The target is DUF6362 domain-containing protein, from Paracoccaceae.

Target sequence: MNVWTPSLVEERLAEAAFVLKRLPEPRRQGYFSTWPAVLHSFGDKVGQEPKPMRVLPSPQAISRMEETLTWTACLEPVDGRIVWMKAHGERWKEICWSAGLHRSAAHQHWQFGLAVIALTLNKRRFNRNLSKQRVIELASGA

Starting binder sequence: MSREERRRIRKKNAREAWRYIKKIASYRARYRKDESSSESLGLFLFIVSIILRMFLRPPLDLDQ

Predicted complex (target, then binder):
Amino acid sequence: MNVWTPSLVEERLAEAAFVLKRLPEPRRQGYFSTWPAVLHSFGDKVGQEPKPMRVLPSPQAISRMEETLTWTACLEPVDGRIVWMKAHGERWKEICWSAGLHRSAAHQHWQFGLAVIALTLNKRRFNRNLSKQRVIELASGA
Amino acid sequence: MSREERRRIRKKNAREAWRYIKKIASYRARYRKDESSSESLGLFLFIVSIILRMFLRPPLDLDQ
């Protein structure tokens, strides 16, 4: 059993976000209905530039990313969104606006979300009535 | 936060959720030979449900 810390969780989430970012955008790949193409604008196929200079992630890296993405399932929805957005490099201004929280509250929710993931990966149960700060300390070995 | 600001945030969050879901669906289509099992489809649907849950919930508003 691995010992997960909030810092290690953060690193793996950032890695997963990086892999996802490198995947090609689908907009020009024809997620069209099987209905006749004349009913759609043709522009979806014309403007797409290939990104051949970037190496696509390996199948193993994609599988690792998919596993990591499931980690937020144990979080309350807004905590998961904060953790997800931070892993993708969103600025705190954007995260606060999306969550409806001011900076200090959003930061605590972020630390708490990482802590809950770490405790879950370590298969540690904890009292759900604990304060966020206490849970953060618990996950960090305090 | 006003009712209109909450609506704008929810709309933005929905667009982001769709962007992520479409991106995941696209790579799975390219990956389909490695991901054709029912277990693989179950994982995809689970990830989609997680994304939808995270982004379709309203903002906490005033430190909910």
């Amino acid at each position: 059993m691995n010992v997960w810390t909030p810092s290690l969780v953060e690193e793996r989430l950032a890695e997963a976000a990086f892999v996802l970012k490198r995947l090609p955008e689908p907009r020009r790949q024809g997620y069209f209905s099987t209905w006749p193409a004349v009913l759609h604008s043709f522009g979806d196929k014309v403007g797409q530039e290939p990104k051949p200079m970037r190496v696509l992630p390996s199948p193993q890296a994609i599988s690792r990313m998919e596993e990591t993405l499931t980690w937020t399932a144990c979080l309350e929805p807004v905590d998961g969104r904060i953790v997800w957005m931070k892993a993708h490099g969103e600025r705190w201004k954007e995260i606060c606006w999306s969550a409806g929280l001011h900076r200090s509250a959003a930061h605590q929710h972020w630390q708490f979300g990482l802590a809950v993931i770490a405790l879950t990966l370590n298969k540690r149960r904890f009292n759900r009535n604990l304060s966020k700060q206490r849970v953060i300390e618990l996950a960090s070995g305090a | 936060m006003s009712r209109e600001e909450r609506r704008r945030i929810r709309k933005k969050n929905a667009r982001e959720a769709w962007r992520y879901i479409k991106k995941i669906a696209s790579y799975r289509a390219r990956y389909r030979k490695d991901e054709s099992s029912s277990e693989s489809l179950g994982l995809f649907l689970f990830i989609v449900s997680i994304i939808l849950r995270m982004f379709l919930r309203p903002p906490l508003d005033l430190d909910q």

Every structure here is computed, and so is every verdict: "better" and "worse" reflect how a model rates the predicted interface, not an affinity anyone has measured.

Problem: Phe55 sits on the binder's second helix, its ring packed against the target's Arg81 and Trp84. The swap is Phe55Leu, which keeps the residue nonpolar but removes the ring. Does Phe55Leu disrupt the binder's predicted association with the target?

Solution: Yes, association is predicted to be disrupted, and the parent stays as it was. Leu55 keeps no lasting contact with the target, so both Arg81 and Trp84 lose their partner here. A likely reason is that the smaller, non-aromatic side chain cannot replace the broad face of the phenyl ring.

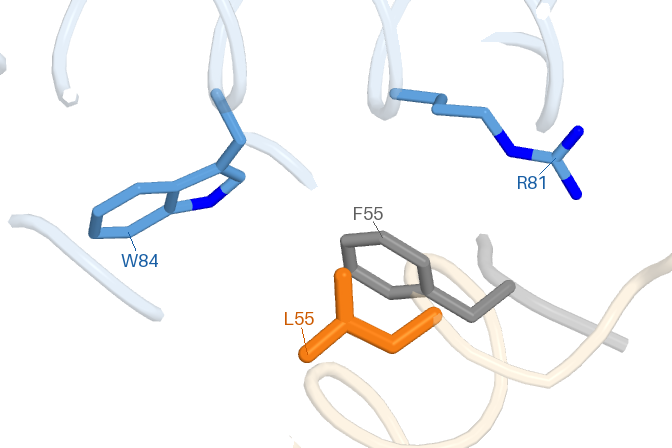
Close-up of Phe55Leu, with the old side chain in gray, the new one in orange, and the target's Arg81 and Trp84 in blue. The close-ups each come from a single predicted structure, whose polar contacts are dashed; the discussion ignores those that don't recur across predictions.

Problem: On the binder's first helix, Ser26 packs against the target's Pro26, while Ala29 has no steady target contact. The variant is Ser26Gln/Ala29Thr, making both side chains larger and polar. How would you describe the predicted impact of Ser26Gln/Ala29Thr on binding?

Solution: Negligible, most likely; the parent is kept. Gln26 only grazes the target's Pro24, Glu25, Pro26 and Arg27, and Thr29 still has no steady contact. The longer side chain at 26 seems to gain no firm hold, which may be why nothing improves, though the two swaps are not separated.

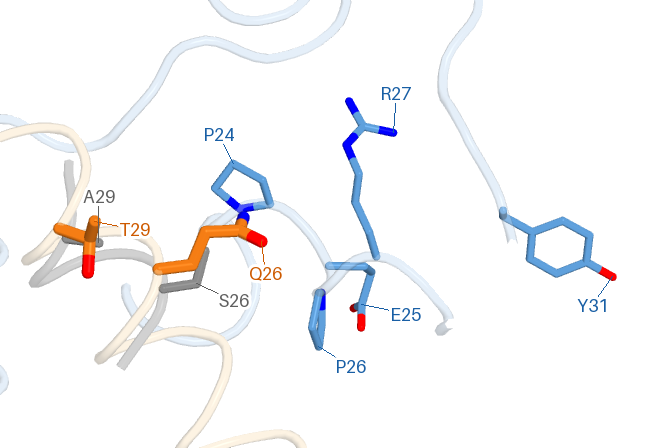
Close-up of Ser26Gln/Ala29Thr, with the target's Pro24, Glu25, Pro26, Arg27 and Tyr31.

Problem: Lys22, on the first helix, lies at the edge of the interface, where it makes only a light contact with the target's Pro26. The swap is Lys22Gly, which removes the whole side chain. When you have a moment, I would like to know how the Lys22Gly variant compares with the parent in predicted affinity.

Solution: It is predicted to match the parent closely, and the parent is unchanged. Gly22 touches Pro26 as lightly as the lysine did. The likely reading is that a side chain with so little contact has little to lose.

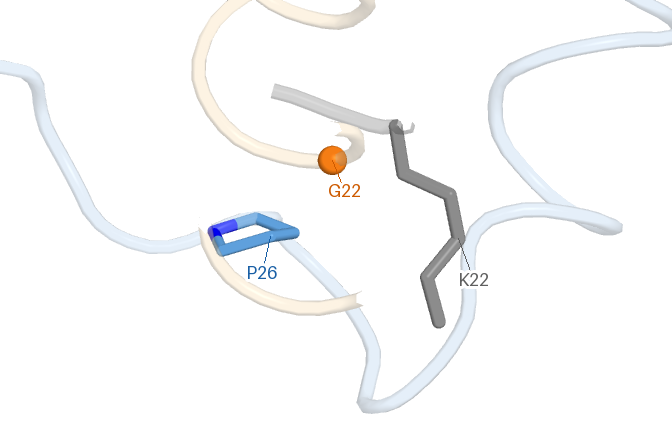
Close-up of Lys22Gly beside the target's Pro26.

Problem: Phe46, on the second helix, packs on the target's Thr70 and Ala73. The swap is Phe46Val, trading an aromatic side chain for a small branched one. Does Phe46Val disrupt the modelled association with the target?

Solution: No, association is predicted to be unaffected, and the parent remains in place. Val46 reaches Thr70 only lightly and loses Ala73. Since the contact shrinks without a predicted penalty, the ring at this position probably contributes little.

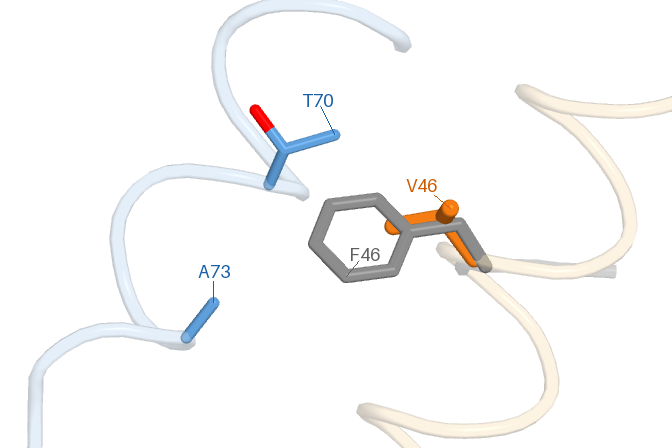
Close-up of Phe46Val, with the target's Thr70 and Ala73.

Problem: Tyr27, on the first helix, packs on the target's Leu23, Ile62, Met65 and Glu66, and also hydrogen-bonds to Glu66. The swap is Tyr27Ala, cutting the side chain back to a methyl group. How would you describe the impact of Tyr27Ala on predicted binding?

Solution: Negligible, most likely, so the parent is retained. Ala27 keeps only Leu23. Nearby on the binder, Lys22 and Lys23 now pack on the target's Pro26, and Ile24 packs on Leu20. These new contacts may offset the loss, which would explain how so large a truncation comes out level.

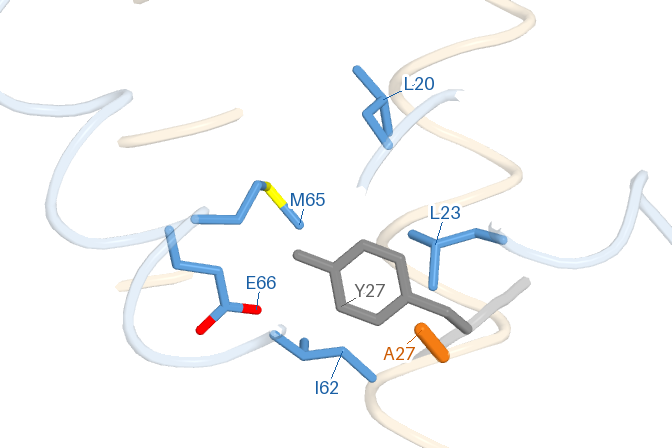
Close-up of Tyr27Ala, with the target's Leu20, Leu23, Ile62, Met65 and Glu66.

Problem: The parent still has Tyr27, with its contacts to the target's Leu23, Ile62, Met65 and Glu66, and Phe46, packed on Thr70 and Ala73. The variant is Tyr27His/Phe46Met. How does it compare with the parent in predicted affinity for the target?

Solution: It is predicted to fall short of the parent, which is kept. His27 holds Leu23 and Ile62 but loses Met65 and Glu66; Met46 holds Thr70 but loses Ala73. The contacts do not explain the result: Ala27 and Val46, tried separately, touch the target even less and come out level.

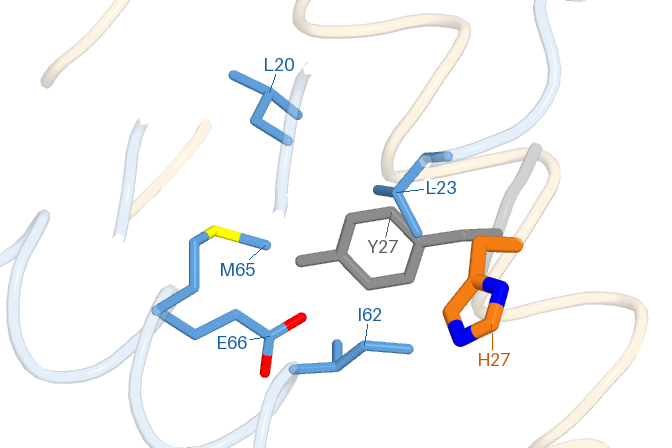
Close-up of Tyr27His, with the target's Leu20, Leu23, Ile62, Met65 and Glu66.

Problem: Arg19, on the first helix, lightly touches the target's Glu25, and Ala29 makes no steady target contact. The variant is Arg19Leu/Ala29Ser. Does Arg19Leu/Ala29Ser disrupt the predicted association with the target?

Solution: Yes, association is predicted to be disrupted, and the parent stands. Neither Leu19 nor Ser29 has a steady target contact, and the binder's Lys23 loses its salt bridge with Glu25. Removing a positive charge near an acidic residue is a plausible cause, but the share of each swap is unknown.

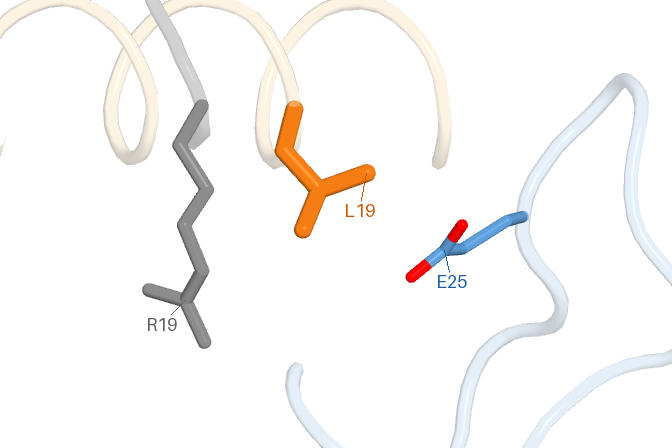
Close-up of Arg19Leu beside the target's Glu25.

Problem: Two neighbors on the second helix change together. Arg53 packs on the target's Pro77; Met54 packs on Gly80, Arg81 and Trp84, and its backbone hydrogen-bonds to Arg81. The variant is Arg53Asn/Met54Ile. How would you describe its likely impact on binding?

Solution: Negative, most likely, and the parent is not replaced. Asn53 barely reaches Pro77. Ile54 keeps Gly80, Arg81 and the backbone hydrogen bond but loses Trp84. Both new side chains are shorter, which probably explains the thinner contact, though not which swap matters more.

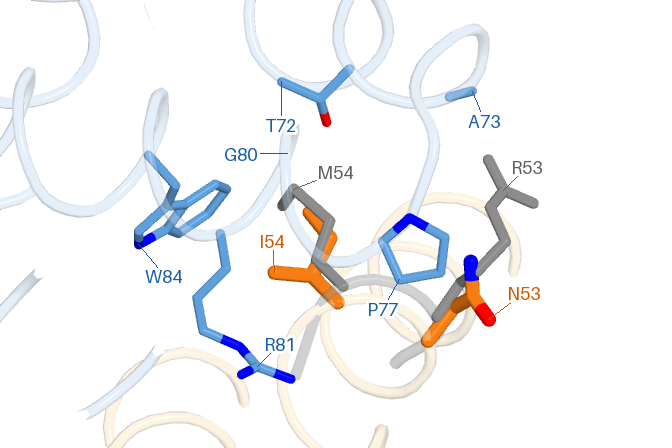
Close-up of Arg53Asn/Met54Ile, with the target's Thr72, Ala73, Pro77, Gly80, Arg81 and Trp84.

Problem: Tyr20, on the first helix, packs on the target's Leu20, Trp84 and His88. Ser26, further along the same helix, packs on the target's Pro26. The variant is Tyr20Glu/Ser26Ala. When you have a moment, how does it compare with the parent in predicted affinity?

Solution: It is predicted to outperform the parent, so both swaps are carried forward. Glu20 still packs on Leu20 and now hydrogen-bonds to Trp84 and His88; Ala26 has no steady target contact. Polar partners for Trp84 and His88 are a likely benefit, but no variant isolates either swap.

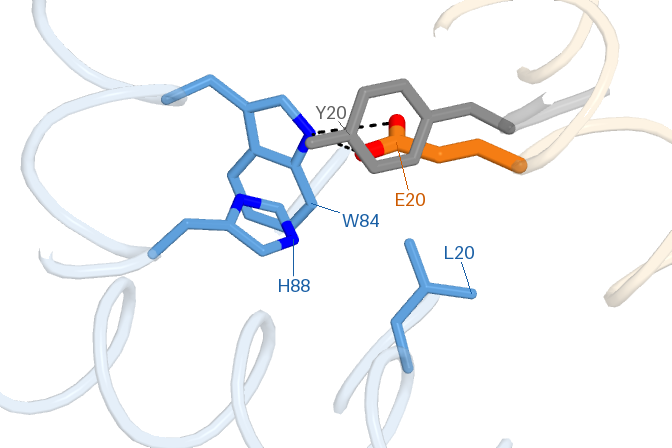
Close-up of Tyr20Glu, with the target's Leu20, Trp84 and His88.

Problem: The parent now carries Glu20 and Ala26. Ala29, on the first helix, still has no steady contact with the target. The swap is Ala29Arg, putting a long, charged side chain in place of a methyl group. Does Ala29Arg disrupt the predicted association?

Solution: Yes, association is predicted to be strongly disrupted, and the parent is unchanged. Arg29 finds no steady target contact either, and the binder's Lys23 loses its salt bridge with the target's Glu25. That one loss hardly seems enough for so large a drop, so the cause stays open.

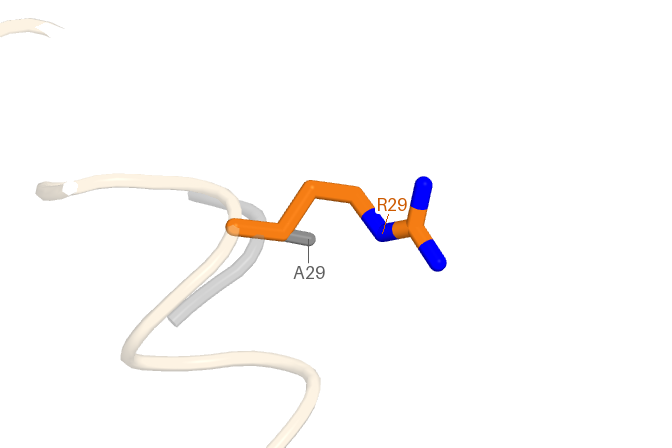
Close-up of Ala29Arg, with no target residue close enough to be drawn.

Problem: Ile24, on the first helix, packs on the target's Leu20. The swap is Ile24Asn, replacing a nonpolar side chain with a polar one. How would you describe the predicted impact of Ile24Asn on binding?

Solution: Strongly negative, most likely; the parent is kept. The model no longer settles on a trustworthy placement for the binder, so no new contacts can be read. A polar amide is a poor match for a leucine, which probably contributes to the collapse.

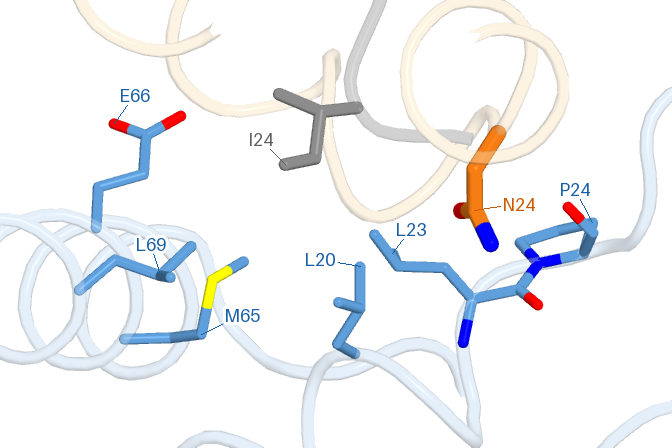
Ile24Asn laid onto the earlier design's pose, with the target's Leu20, Leu23, Pro24, Met65, Glu66 and Leu69.

Problem: In the current parent, Tyr27 packs on the target's Leu23 and Ile62. Pro59, in the loop after the second helix, lightly touches Ser98, Ala99 and Gly100. The variant is Tyr27Asn/Pro59Asp. How does it compare with the parent in predicted affinity for the target?

Solution: It is predicted to fall far short of the parent, which remains. Again the model gives no dependable docked arrangement, so the new contacts are unknown. Asn27 puts a polar group where Leu23 and Ile62 offer nonpolar surface, a possible cause, but Asp59 may be equally to blame.

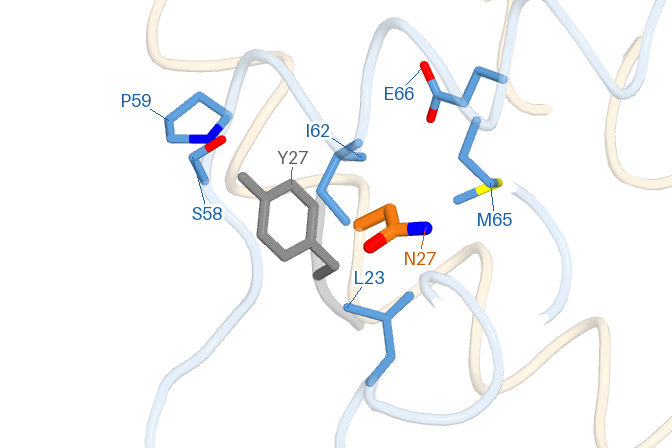
Tyr27Asn laid onto the earlier design's pose, with the target's Leu23, Ser58, Pro59, Ile62, Met65 and Glu66.

Problem: Arg57, in the loop after the second helix, packs on the target's Pro77, and its backbone hydrogen-bonds to Arg81. The swap is Arg57Thr, exchanging a long, positively charged side chain for a short, neutral one. Does Arg57Thr disrupt the predicted association?

Solution: No, association is predicted to be promoted, and Thr57 joins the parent. It packs on Pro77 and Val78, although the backbone hydrogen bond to Arg81 is not seen in this model. Taking a positive charge away from the neighborhood of the target's own arginine may be what helps. This swap is made alone, so the gain is its own.

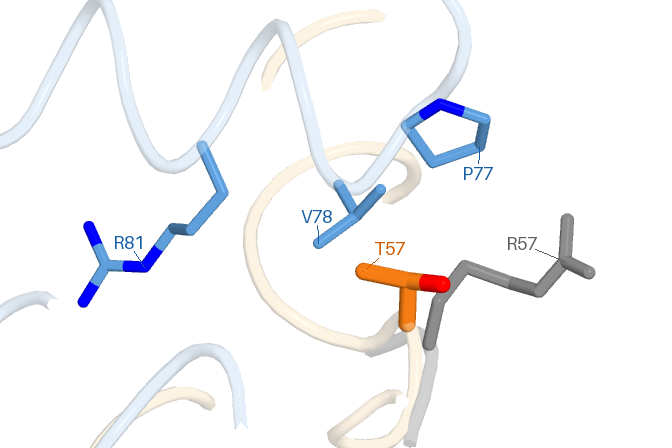
Close-up of Arg57Thr, with the target's Pro77, Val78 and Arg81.

Problem: The parent now has Glu20, Ala26 and Thr57. Its Tyr27 packs on the target's Leu23 and Ile62; its Arg53 packs on Pro77, and the side chain hydrogen-bonds to the backbone of Leu75. The variant is Tyr27Trp/Arg53Leu. How would you describe its predicted impact on binding?

Solution: Strongly negative, most likely, and the parent is retained. Trp27 actually touches more of the target, adding Pro24 and Leu56. Leu53 keeps Pro77 but loses the hydrogen bond, which a leucine side chain cannot make. That loss may matter, but the two swaps remain entangled.

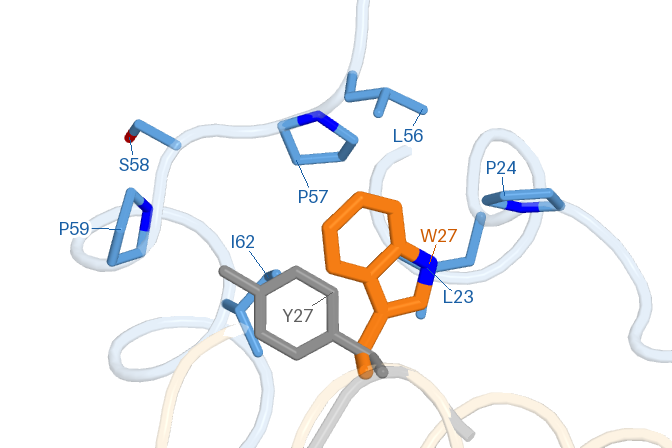
Close-up of Tyr27Trp, with the target's Leu23, Pro24, Leu56, Pro57, Ser58, Pro59 and Ile62.

Problem: Tyr31, near the end of the first helix, packs on the target's Leu56. Phe55, on the second, packs on Arg81 and Trp84. The variant is Tyr31Phe/Phe55His, and both new side chains are aromatic. I would like to know how it compares with the parent in predicted affinity.

Solution: It is predicted to match the parent closely, and the parent is not replaced. Phe31 still packs on Leu56. His55 loses its packing but gains a backbone hydrogen bond to Arg81, which may help to offset the loss.

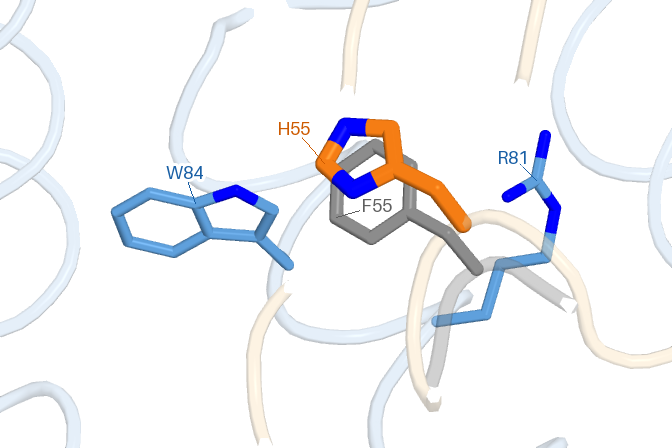
Close-up of Phe55His, with the target's Arg81 and Trp84.

Problem: Ile9, near the start of the first helix, packs on the target's Trp97. Leu60, in the loop after the second helix, packs on Val78 and Leu101, with a backbone-to-backbone hydrogen bond to Ala99. The variant is Ile9Tyr/Leu60Glu. Does it disrupt the predicted association?

Solution: Yes, association is predicted to be disrupted, and the parent stays. Tyr9 still packs on Trp97. Glu60 only brushes Val78 and Ala99, and the hydrogen bond to Ala99 is gone. A charged side chain suits nonpolar Val78 and Leu101 poorly, so Glu60 is the likelier culprit, though this is unproven.

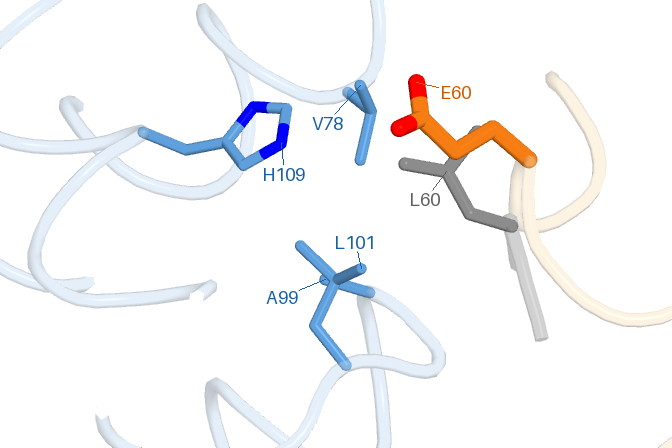
Close-up of Leu60Glu, with the target's Val78, Ala99, Leu101 and His109.

Problem: Glu20 packs on the target's Leu20 and hydrogen-bonds to Trp84 and His88. Arg32, in the loop between the helices, forms a salt bridge with Glu66 and hydrogen bonds to Ser63 and to the backbone of Pro59. The variant is Glu20Gln/Arg32Met. How would you describe its likely impact on binding?

Solution: Positive, most likely, and both swaps enter the parent. Gln20 keeps Leu20 and the hydrogen bond to Trp84 but drops His88. Met32 gives up all of the arginine's polar links and packs on Pro59 and Ile62 instead. A nonpolar side chain suits those two residues, which may outweigh the lost salt bridge; the credit stays shared.

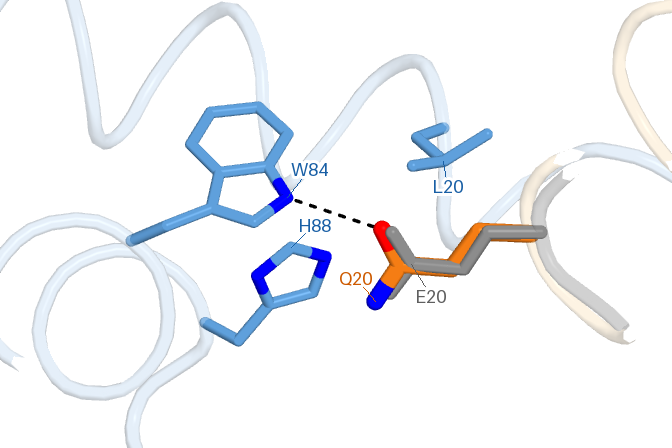
Close-up of Glu20Gln, with the target's Leu20, Trp84 and His88.

Problem: Arg8, on the first helix, lightly touches the target's Trp97. Met54, on the second, packs on Gly80, Arg81 and Trp84, with its backbone hydrogen-bonded to Arg81. The variant is Arg8Tyr/Met54Tyr. How does it compare with the parent in predicted affinity?

Solution: It is predicted to fall far short of the parent, which is kept. Tyr8 packs on Trp97. Tyr54 gains Thr72 and Pro77 and keeps the backbone hydrogen bond, but loses Trp84. Elsewhere, the binder's Glu5 and Lys12 lose contacts with Trp97. With so many contacts gained, the list does not account for the size of the fall.

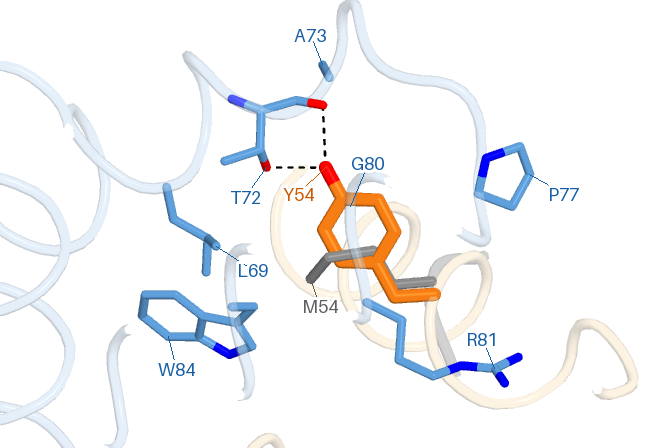
Close-up of Met54Tyr, with the target's Leu69, Thr72, Ala73, Pro77, Gly80, Arg81 and Trp84.

The best design overall is therefore the parent formed by Glu20Gln/Arg32Met. Relative to the start it carries Tyr20Gln, Ser26Ala, Arg32Met and Arg57Thr, and it is predicted to be far better.

Final binder sequence: MSREERRRIRKKNAREAWRQIKKIAAYRARYMKDESSSESLGLFLFIVSIILRMFLTPPLDLDQ

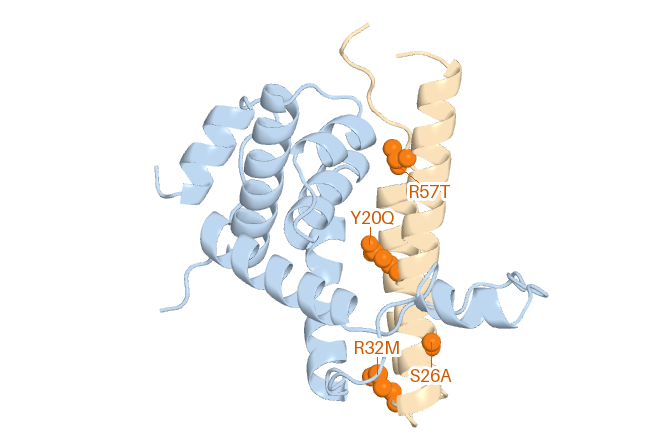
The whole final complex, with the target in pale blue, the binder in pale orange, and the side chains that differ from the start as orange spheres.

What does this target want from a binder? On the first helix, the predictions favor a nonpolar residue at 24, against the target's Leu20 and Met65; asparagine there is predicted to be ruinous. Position 20 suits a polar side chain that can hydrogen-bond to Trp84, though both favorable swaps there came with a partner. Positive charge at 19 and 23 fits the target's acidic Glu25. Position 29 is best left small: arginine is heavily penalized, for reasons the contacts do not show.

In the loop between the helices, methionine at 32 appears to suit Pro59 and Ile62. On the second helix, an aromatic residue at 55 looks safer than leucine, and Met54 is best kept, since both variants that change it do worse, each with a second swap. In the loop that follows, a small neutral residue at 57 is favored over arginine, and a nonpolar one at 60 probably over glutamate.

Positions 22 and 46 are forgiving in the swaps tried alone. Position 27 is harder to read: alanine alone is level, while histidine, asparagine and tryptophan all do worse in company. Above all, the predictions caution against counting contacts, because some variants that touch more of the target still fare far worse.